# Fitting a minibinder to RidA, side chain by side chain

A tryptophan sits in a loop near the N-terminus of our target, the enamine deaminase RidA (YjgF/YER057c/UK114 family) from Actinomycetes. Around it lies a site of loops, short stretches of helix and a strand bearing an arginine. An 86-residue helical minibinder faces this surface.

Target sequence: MPTTETSGTTRINPSSWNLALGFDQAQLRPAPTRLLTCAGQGSVDRDGRLVHEGDVTAQIALAVENVEDLLHRAGMDLGDVLQLTVHATDVDAVLAGYGLIAERFAPATPPATLVGVARLAVPGMLVEITATAGR

Starting binder: SIDWEVLNVLAKLADAGSPESAKKLAKELADILKNSSPEERKEAIDFFRHSFKLLRPDLDPDIAKAFLEELVKEMPDEEEIKPLLQ

Backbone model:
């Protein structure tokens, strides 16, 4: 795939294998004037307690909502995300639901990594999403 | 799981140069799905629907249409696939 440009962002995809997963291999952007760095977000309520134990799909949804809440409090939205890292205790289970993550960030399609870990710090947490954003 | 096999077909579809090659890929996907257990097929079709929706903006509309029409023809009883035609 050749490079493309949208709103000052150049998408860089030397191959097409990633497109059905809704992320770009790289994006070249002008430097943002404000950079937001987020701690990893998972399926926790406002008291930090795990919710949706055993339900990877529901945990994905709430993790994205918690990322979105941080963005909104910073005056940004999901389209401002520059890079995502997704940590999973079961990569195959999260991959099966990966469209639920990618659809929330479309059409921005930020570069993303999905990686398996032995466990996450919150007991019962299956997925954790870390974002950087900038405007 | 067969999600990686589905992704493989979609990666080829992203590079497809003709409606004819898209129809061949639709038959390949149908074969993968038909040869899976009912439980695996249900999960894989859901994965396909979401992944295709993410891919579709990057596809030539004629290629996307050819792929979907052939897939529906190959799997007429799968009610979740047909809505993608519209």
């Amino acid at each position: 795939m050749p490079t493309t440009e949208t709103s000052g962002t150049t998408r860089i995809n030397p191959s097409s294998w990633n497109l059905a997963l809704g992320f770009d291999q790289a994006q070249l952007r002008p430097a943002p004037t404000r950079l937001l760095t987020c701690a990893g977000q998972g399926s926790v309520d406002r008291d930090g307690r795990l919710v949706h134990e055993g339900d990877v799909t529901a945990q994905i949804a709430l993790a994205v909502e918690n990322v979105e809440d941080l963005l909104h409090r910073a005056g940004m939205d999901l389209g401002d995300v520059l890079q995502l890292t997704v940590h999973a205790t079961d990569v195959d289970a999260v991959l099966a639901g990966y469209g639920l993550i990618a659809e929330r960030f479309a059409p921005a399609t930020p570069p993303a990594t999905l990686v398996g870990v032995a466990r996450l710090a919150v007991p019962g947490m299956l997925v954790e999403i870390t974002a950087t954003a900038g405007r | 799981s067969i999600d990686w096999e589905v992704l493989n077909v979609l990666a080829k579809l992203a590079d497809a140069g003709s409606p004819e090659s898209a129809k061949k890929l639709a038959k390949e996907l149908a074969d993968i799905l038909k040869n899976s257990s009912p439980e695996e097929r249900k999960e894989a079709i859901d994965f396909f629907r979401h992944s295709f929706k993410l891919l579709r903006p990057d596809l030539d509309p004629d290629i996307a249409k050819a792929f979907l029409e052939e897939l529906v023809k190959e799997m007429p009883d799968e009610e979740e696939i047909k809505p993608l035609l519209q």

Every structure and verdict here is a prediction model's opinion of the interface, and none was measured in a laboratory. Each design is made from, and compared with, the best one so far, called the parent. Target residues are marked as such; all others belong to the binder.

## 1. D15F/F47L/D58G

Q: D15, in helix 1, hydrogen-bonds to target S16. In helix 3, F47 rests on target L95 and A96, while D58 forms a salt bridge with target R11 and touches target L19. What does D15F/F47L/D58G do?

A: It is predicted to destabilize the complex greatly, and the model cannot place the binder with confidence. Two polar partners and an aromatic ring go at once, so any of them could be responsible.

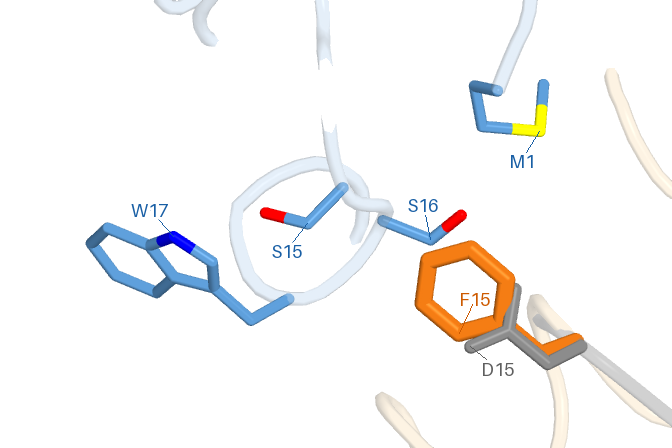
D15F overlaid on the parent's pose near target S15, S16 and W17, with the old side chain gray, the new one orange and target residues blue, as in all close-ups. Throughout, dashed lines are the polar contacts of just the one model drawn; a bond that most other predictions lack is treated as absent in the text.

## 2. L10Q/S51N/L55Q

Q: L10 in helix 1 and S51 and L55 in helix 3 all lie against target A20, and L55 also meets target L19. How do three amides, L10Q/S51N/L55Q, fare here?

A: They come out far behind in the prediction, with no reliable pose. The target side chains here are hydrocarbon, so the amides would probably give up water without finding hydrogen-bond partners.

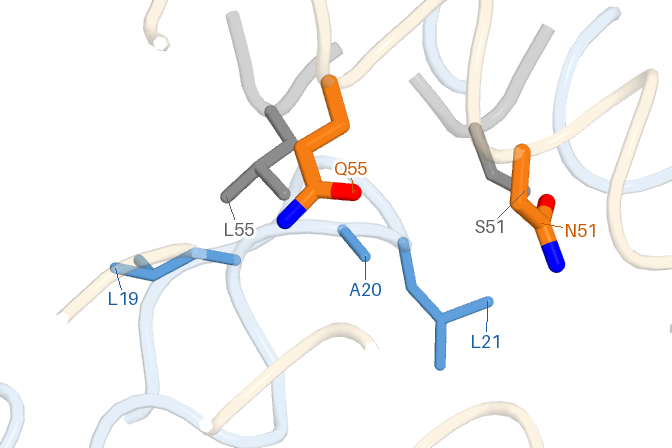
L55Q and S51N beside target L19, A20 and L21.

## 3. L10F/F47K/L55N

Q: L10 covers target A20, F47 covers target L95 and A96, and L55 covers target L19 and A20. What follows from L10F/F47K/L55N?

A: The modelled interaction gets much weaker, and the binder's position becomes uncertain. A charge and an amide facing nonpolar patches are plausible causes, though the bulkier F10 may contribute.

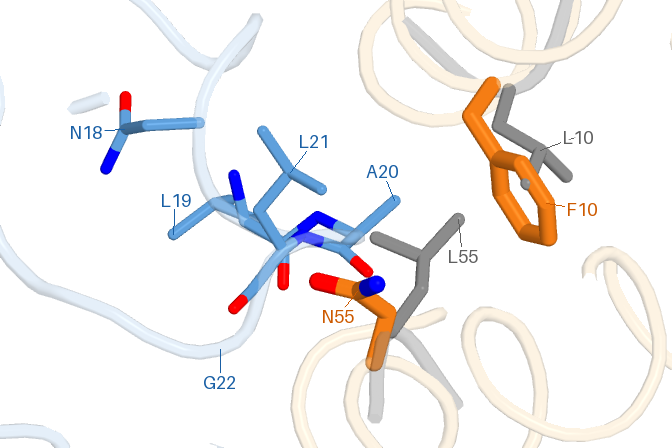
L55N and L10F overlaid on the parent's pose, with target residues N18 through G22.

## 4. W4Y/F47L/K53T

Q: W4 in helix 1 leans on target L95, and F47 on target L95 and A96. K53 in helix 3 has no steady contact. Where does W4Y/F47L/K53T land?

A: It is far inferior by the score. Y4 still reaches target L95 and T53 stays clear of the target, but L47 only grazes target L95 and A96. That thinner packing makes F47L the leading suspect.

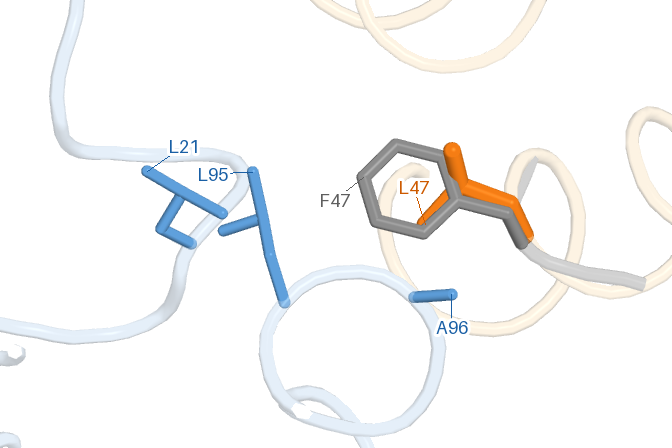
F47L facing target L21, L95 and A96.

## 5. F47I

Q: Now F47, lying across target L95 and A96, changes alone. Can isoleucine stand in for it, as F47I?

A: F47I is predicted to weaken binding sharply, and no dependable pose emerges. Being hydrophobic is evidently not enough: a shorter, branched side chain probably cannot cover what the flat ring covers.

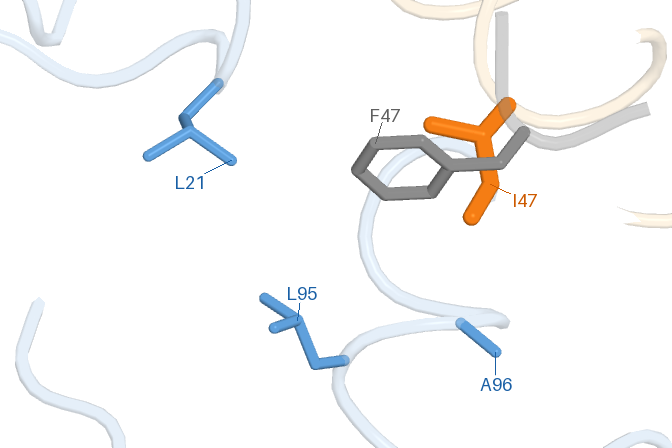
F47I with target L21, L95 and A96.

## 6. F47W

Q: F47W offers the same patch, target L95 and A96, a larger aromatic ring. What happens?

A: This design also falls far behind in the prediction, without a trustworthy placement. Since both smaller and larger replacements do poorly, the space seems closely matched to phenylalanine.

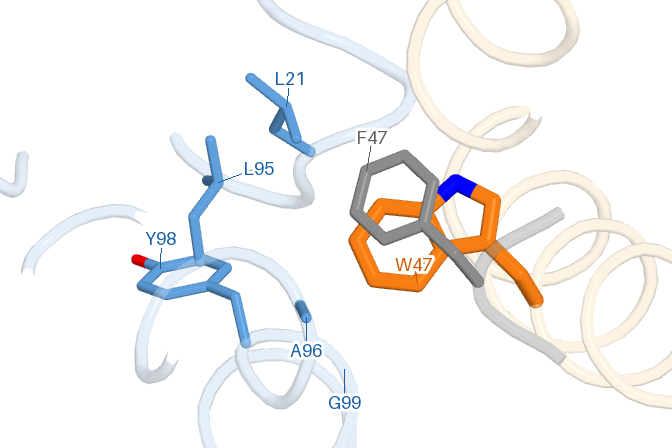
F47W among target L21, L95, A96, Y98 and G99.

## 7. E43D/L55F

Q: E43 in helix 3 just brushes target A96, and L55 sits on target L19 and A20. What is the effect of E43D/L55F?

A: The modelled interaction becomes far weaker, and the model settles on no clear pose. A rigid ring may not fit where L55 does, although aspartate, a poorer helix former than glutamate, could share the blame.

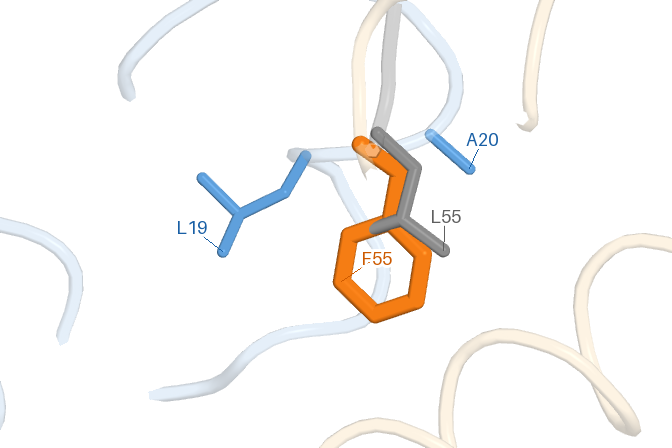
L55F next to target L19 and A20.

## 8. L10A/L54I

Q: L10 contacts target A20, and L54 in helix 3 contacts target G22, A102 and E103. How does L10A/L54I compare with the parent?

A: It is much inferior by the score, and its docking is uncertain. Alanine probably leaves a gap over target A20, while isoleucine reshapes a second contact. The two effects cannot be separated.

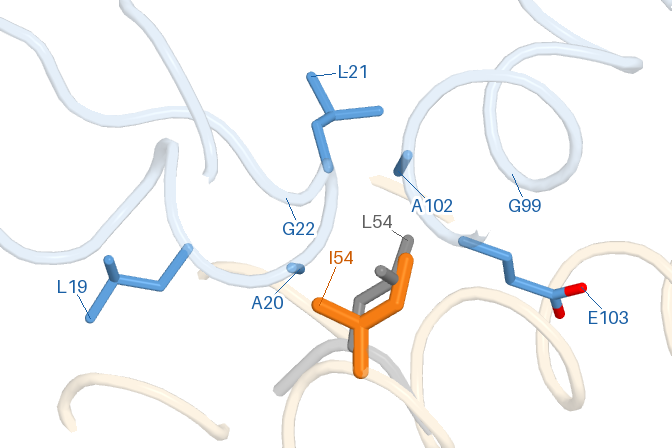
L54I near target A20, G22, A102 and E103.

## 9. L25A/H50S/D58E

Q: L25 in helix 2 makes no steady target contact. H50 in helix 3 lies against target E103 and hydrogen-bonds to it, and D58 meets target R11 and L19. What comes of L25A/H50S/D58E?

A: It is predicted to strengthen binding and becomes the parent. E58 keeps both contacts, S50 only skims target G99 and E103, and A25 stays off the interface. Elsewhere, D3 now packs against target A96 and L7 against target L95. A longer acid and a smaller residue at 50 may let the binder settle differently, but no single substitution can be credited.

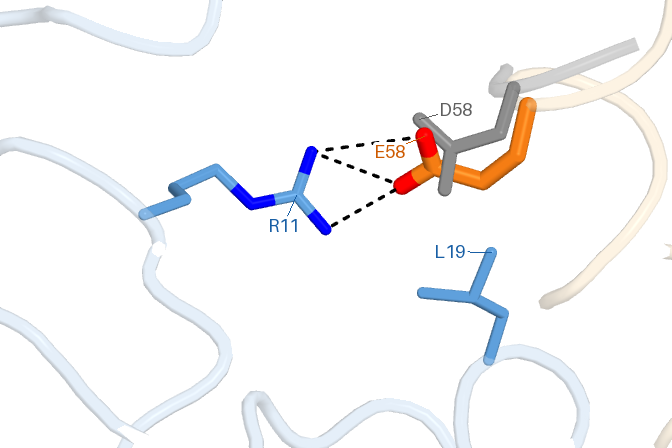
D58E with target R11 and L19.

## 10. L54T

Q: In this parent, L54 touches target A20, L21, G22, A102 and E103. What does the smaller, partly polar threonine of L54T do?

A: It comes out ahead in the prediction and is carried forward. T54 packs only on target A20, and S51 loosens its contact with that same residue. The contacts do not explain the gain. Perhaps threonine suits a spot bordered by a charged target glutamate better than leucine does.

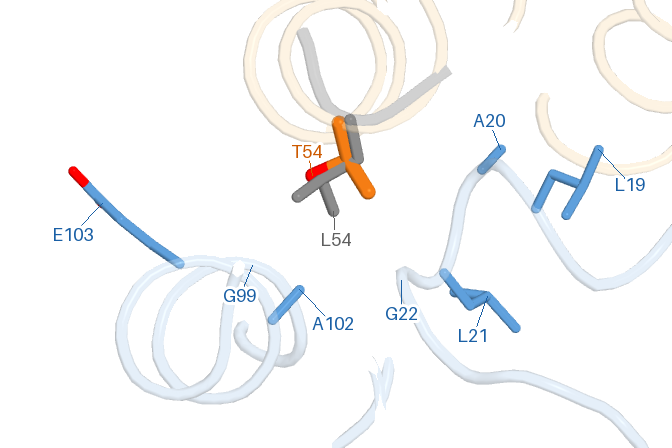
L54T near target A20, L21, G22, A102 and E103.

## 11. S51G

Q: S51 now makes only glancing contact with target A20. What if S51G removes its side chain?

A: The design is about level by the score, and the parent stays. G51 still grazes target A20, while E58 slips off target L19. The serine hydroxyl appears to contribute little.

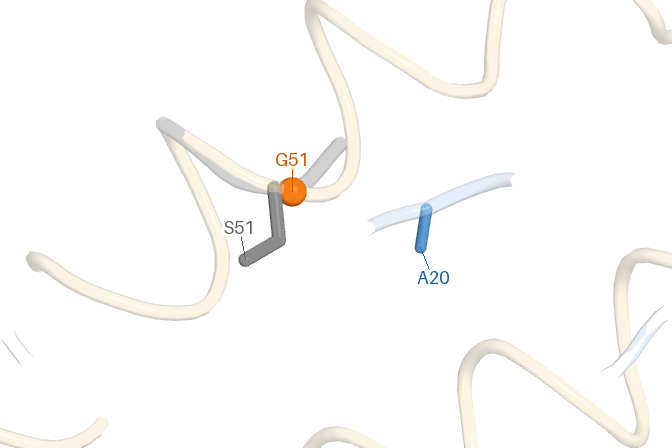
S51G opposite target A20.

## 12. A11E/E43L

Q: A11 in helix 1 rests on target W17, the loop tryptophan, and E43 lightly touches target A96. What does A11E/E43L bring?

A: It is predicted to stabilize the complex, making it the new parent. E11 lies along both target S16 and W17, and W4 gains contact with target W17. L43 has no steady target contact, while S1 eases off target D92 and E58 off target L19. Glutamate's methylenes may cover more of the loop, though L43 could help indirectly by supporting its helix.

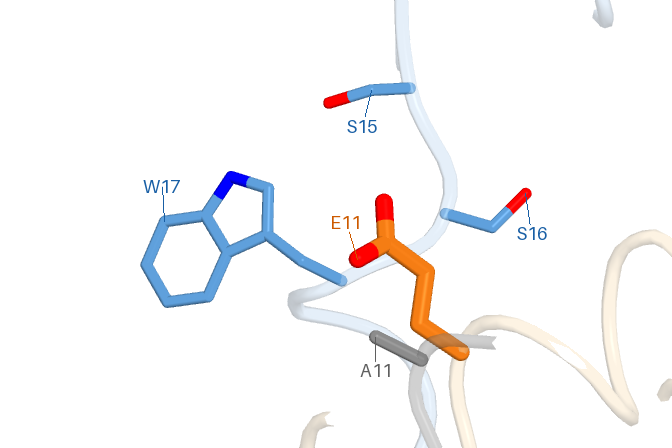
A11E beside target S15, S16 and W17.

## 13. E11G/G17P/T54V

Q: E11 covers target S16 and W17, the binder's loop residue G17 has no steady contact, and T54 sits on target A20. How does E11G/G17P/T54V fare?

A: The modelled interaction gets much weaker. G11 hardly reaches target S16 and W17, and P17 stays off the target. V54 adds target A102, D15 gains packing and a backbone hydrogen bond at target S16, and K53 packs on target E103. These gains may be outweighed by lost cover on the tryptophan, or by backbone changes from glycine and proline.

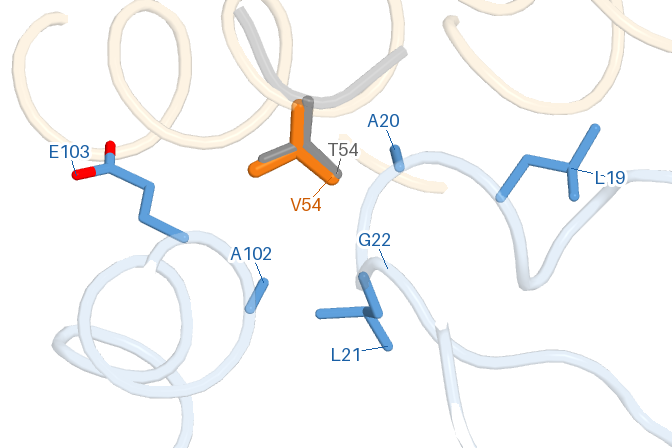
T54V near target A20, G22, A102 and E103.

## 14. D3E/W4I/E58Q

Q: D3 in helix 1 brushes target L95 and A96, W4 touches target W17 and L95, and E58 pairs with target R11. What is the result of D3E/W4I/E58Q?

A: It is predicted to weaken binding. E3 packs on target L95 and A96 but brings its charge near target D92, and I4 only grazes target L95. Q58 trades the salt bridge for a hydrogen bond to the backbone of target L19, while F47 gains target L21. Charge repulsion, the missing ring and the lost ion pair could each cost something.

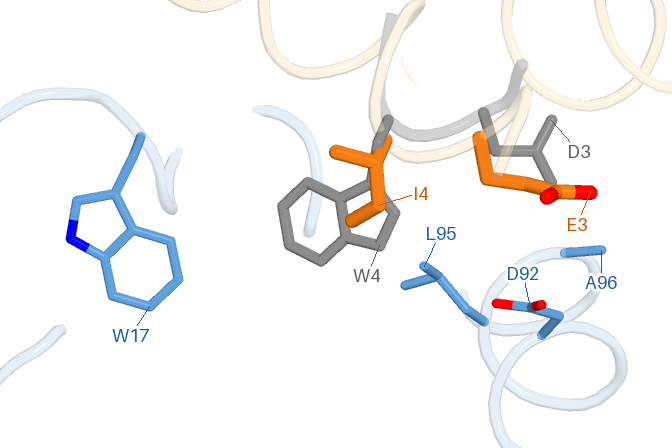
D3E and W4I with target W17, D92, L95 and A96.

## 15. D3N/K53R/L55M

Q: D3 skims target L95 and A96, K53 forms a salt bridge with target E103 in this parent, and L55 lies on target L19 and A20. What about the chemically conservative D3N/K53R/L55M?

A: It is far inferior by the score. N3 brushes target A96 and M55 keeps leucine's contacts, but R53 scarcely reaches target E103. E58 loses its bridge to target R11, and W4 leaves target W17. New packing of L7 on target L95 and E58 on target L19 apparently cannot offset losses that include two salt bridges.

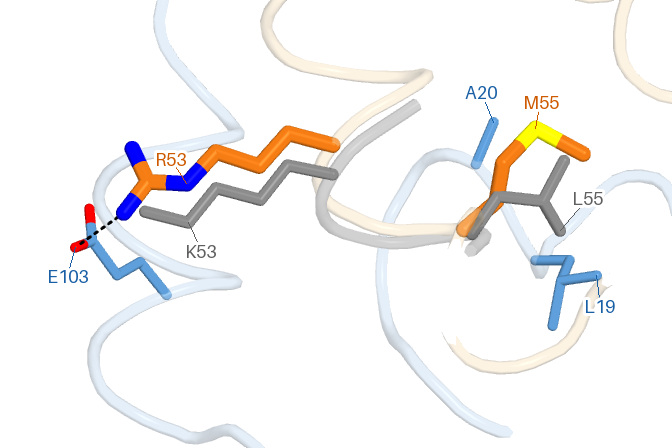
L55M and K53R with target L19, A20 and E103.

## 16. S51Y

Q: S51 sits just within reach of target A20. What happens when S51Y puts a large ring there?

A: S51Y is predicted to destabilize the complex severely, leaving no credible pose. With glycine tolerated and tyrosine not, this position probably lies too close to the target to house a bulky side chain.

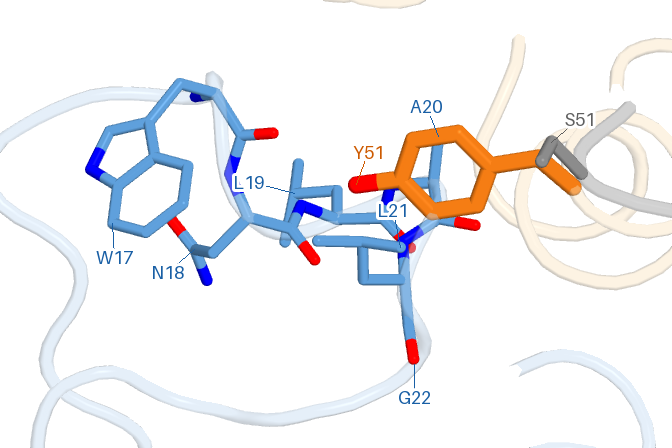
S51Y overlaid on the parent's pose, with target residues W17 through G22.

## 17. S1L/E11N/A14V

Q: The N-terminal S1 brushes target D92. In helix 1, E11 covers target S16 and W17, and A14 grazes target S16 and L19. Where does S1L/E11N/A14V end up?

A: It comes out far behind in the prediction. L1 still only brushes target D92, V14 packs on target S16, and F47 gains target L21. N11 keeps target W17 but loses target S16, and W4 parts from target W17. The shorter amide or the bulkier valine may shift helix 1 along the loop.

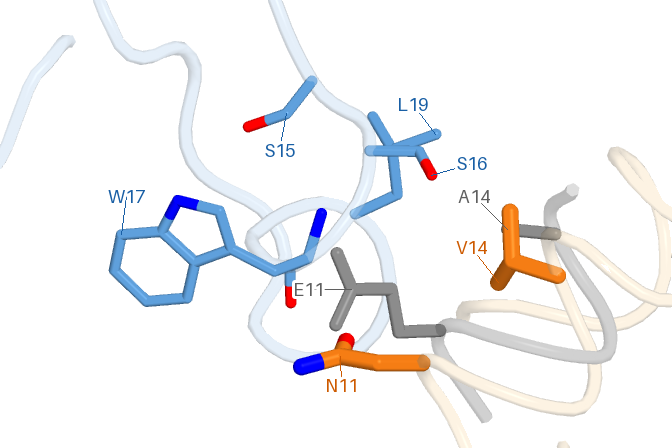
E11N and A14V beside target S15, S16, W17 and L19.

## 18. L10F/E11Q/E58W

Q: L10 rests on target A20, E11 on target S16 and W17, and E58 pairs with target R11. What does L10F/E11Q/E58W do?

A: It is predicted to weaken binding greatly. F10 keeps target A20, Q11 holds only target W17, and W4 loses that tryptophan. W58 packs on target L19 but cannot form a salt bridge. Removing the two acids may matter more than adding hydrophobic surface, though neither effect is isolated.

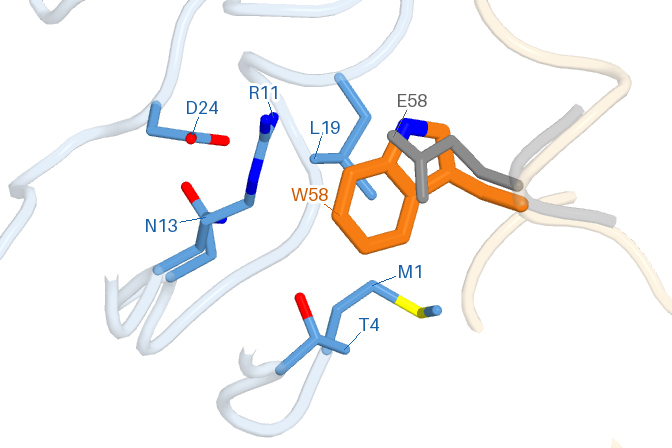
E58W near target R11, N13, L19 and D24.

## 19. E11K/T54W

Q: E11 lies along target S16 and W17, and T54 touches target A20. How does E11K/T54W, a charge reversal plus a large ring, perform?

A: The modelled interaction gets far weaker. W54 spreads over target A20, L21, G22, A102, E103, A106 and T109. S1 and W4 engage target D92, the latter by a hydrogen bond, and S51 packs on target A20. However, K11 keeps only target W17, W4 loses it, and E58's salt bridge with target R11 breaks. The ring may wedge the binder out of position, or the lysine may be at fault.

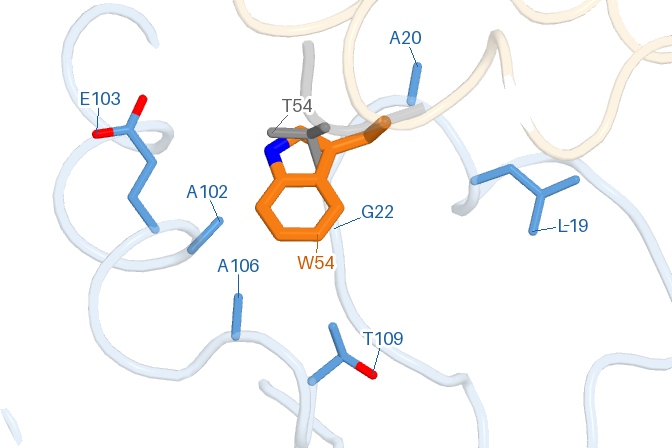
T54W among target A20, G22, A102, E103, A106 and T109.

## What the predictions favor

The best design is design 12, carrying A11E/L25A/E43L/H50S/L54T/D58E. It is far superior to the start by the score, and its interface is modelled with confidence.

Final binder: SIDWEVLNVLEKLADAGSPESAKKAAKELADILKNSSPEERKLAIDFFRSSFKTLRPELDPDIAKAFLEELVKEMPDEEEIKPLLQ

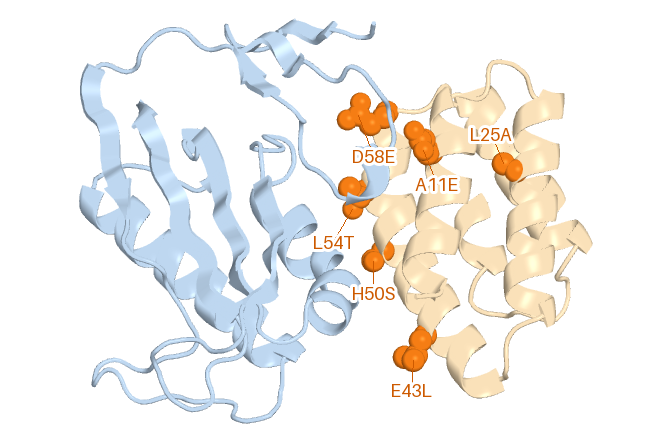
The whole final complex, with the target pale blue, the binder pale orange and side chains that differ from the start as orange spheres.

The predictions favor a closely fitted nonpolar center. The firmest case is phenylalanine at binder position 47, over target L95 and A96, where isoleucine and tryptophan each fare much worse. Leucines at 7, 10 and 55 cover target L19, A20 and L21, although 7 is never varied and 10 and 55 change only alongside other positions.

At the tryptophan loop, the favored arrangement has W4 spanning target W17 and L95, E11 lying along target S16 and W17, and D15 hydrogen-bonding to target S16. Two salt bridges complete the interface, E58 with target R11 and K53 with target E103. Support for these choices comes from combined substitutions and is less certain.

Near target A20, the predictions prefer modest side chains: serine or glycine at 51 and threonine at 54. They argue against large rings at those positions, polar groups on the nonpolar patches, extra negative charge near target D92, and giving up a salt bridge for more packing.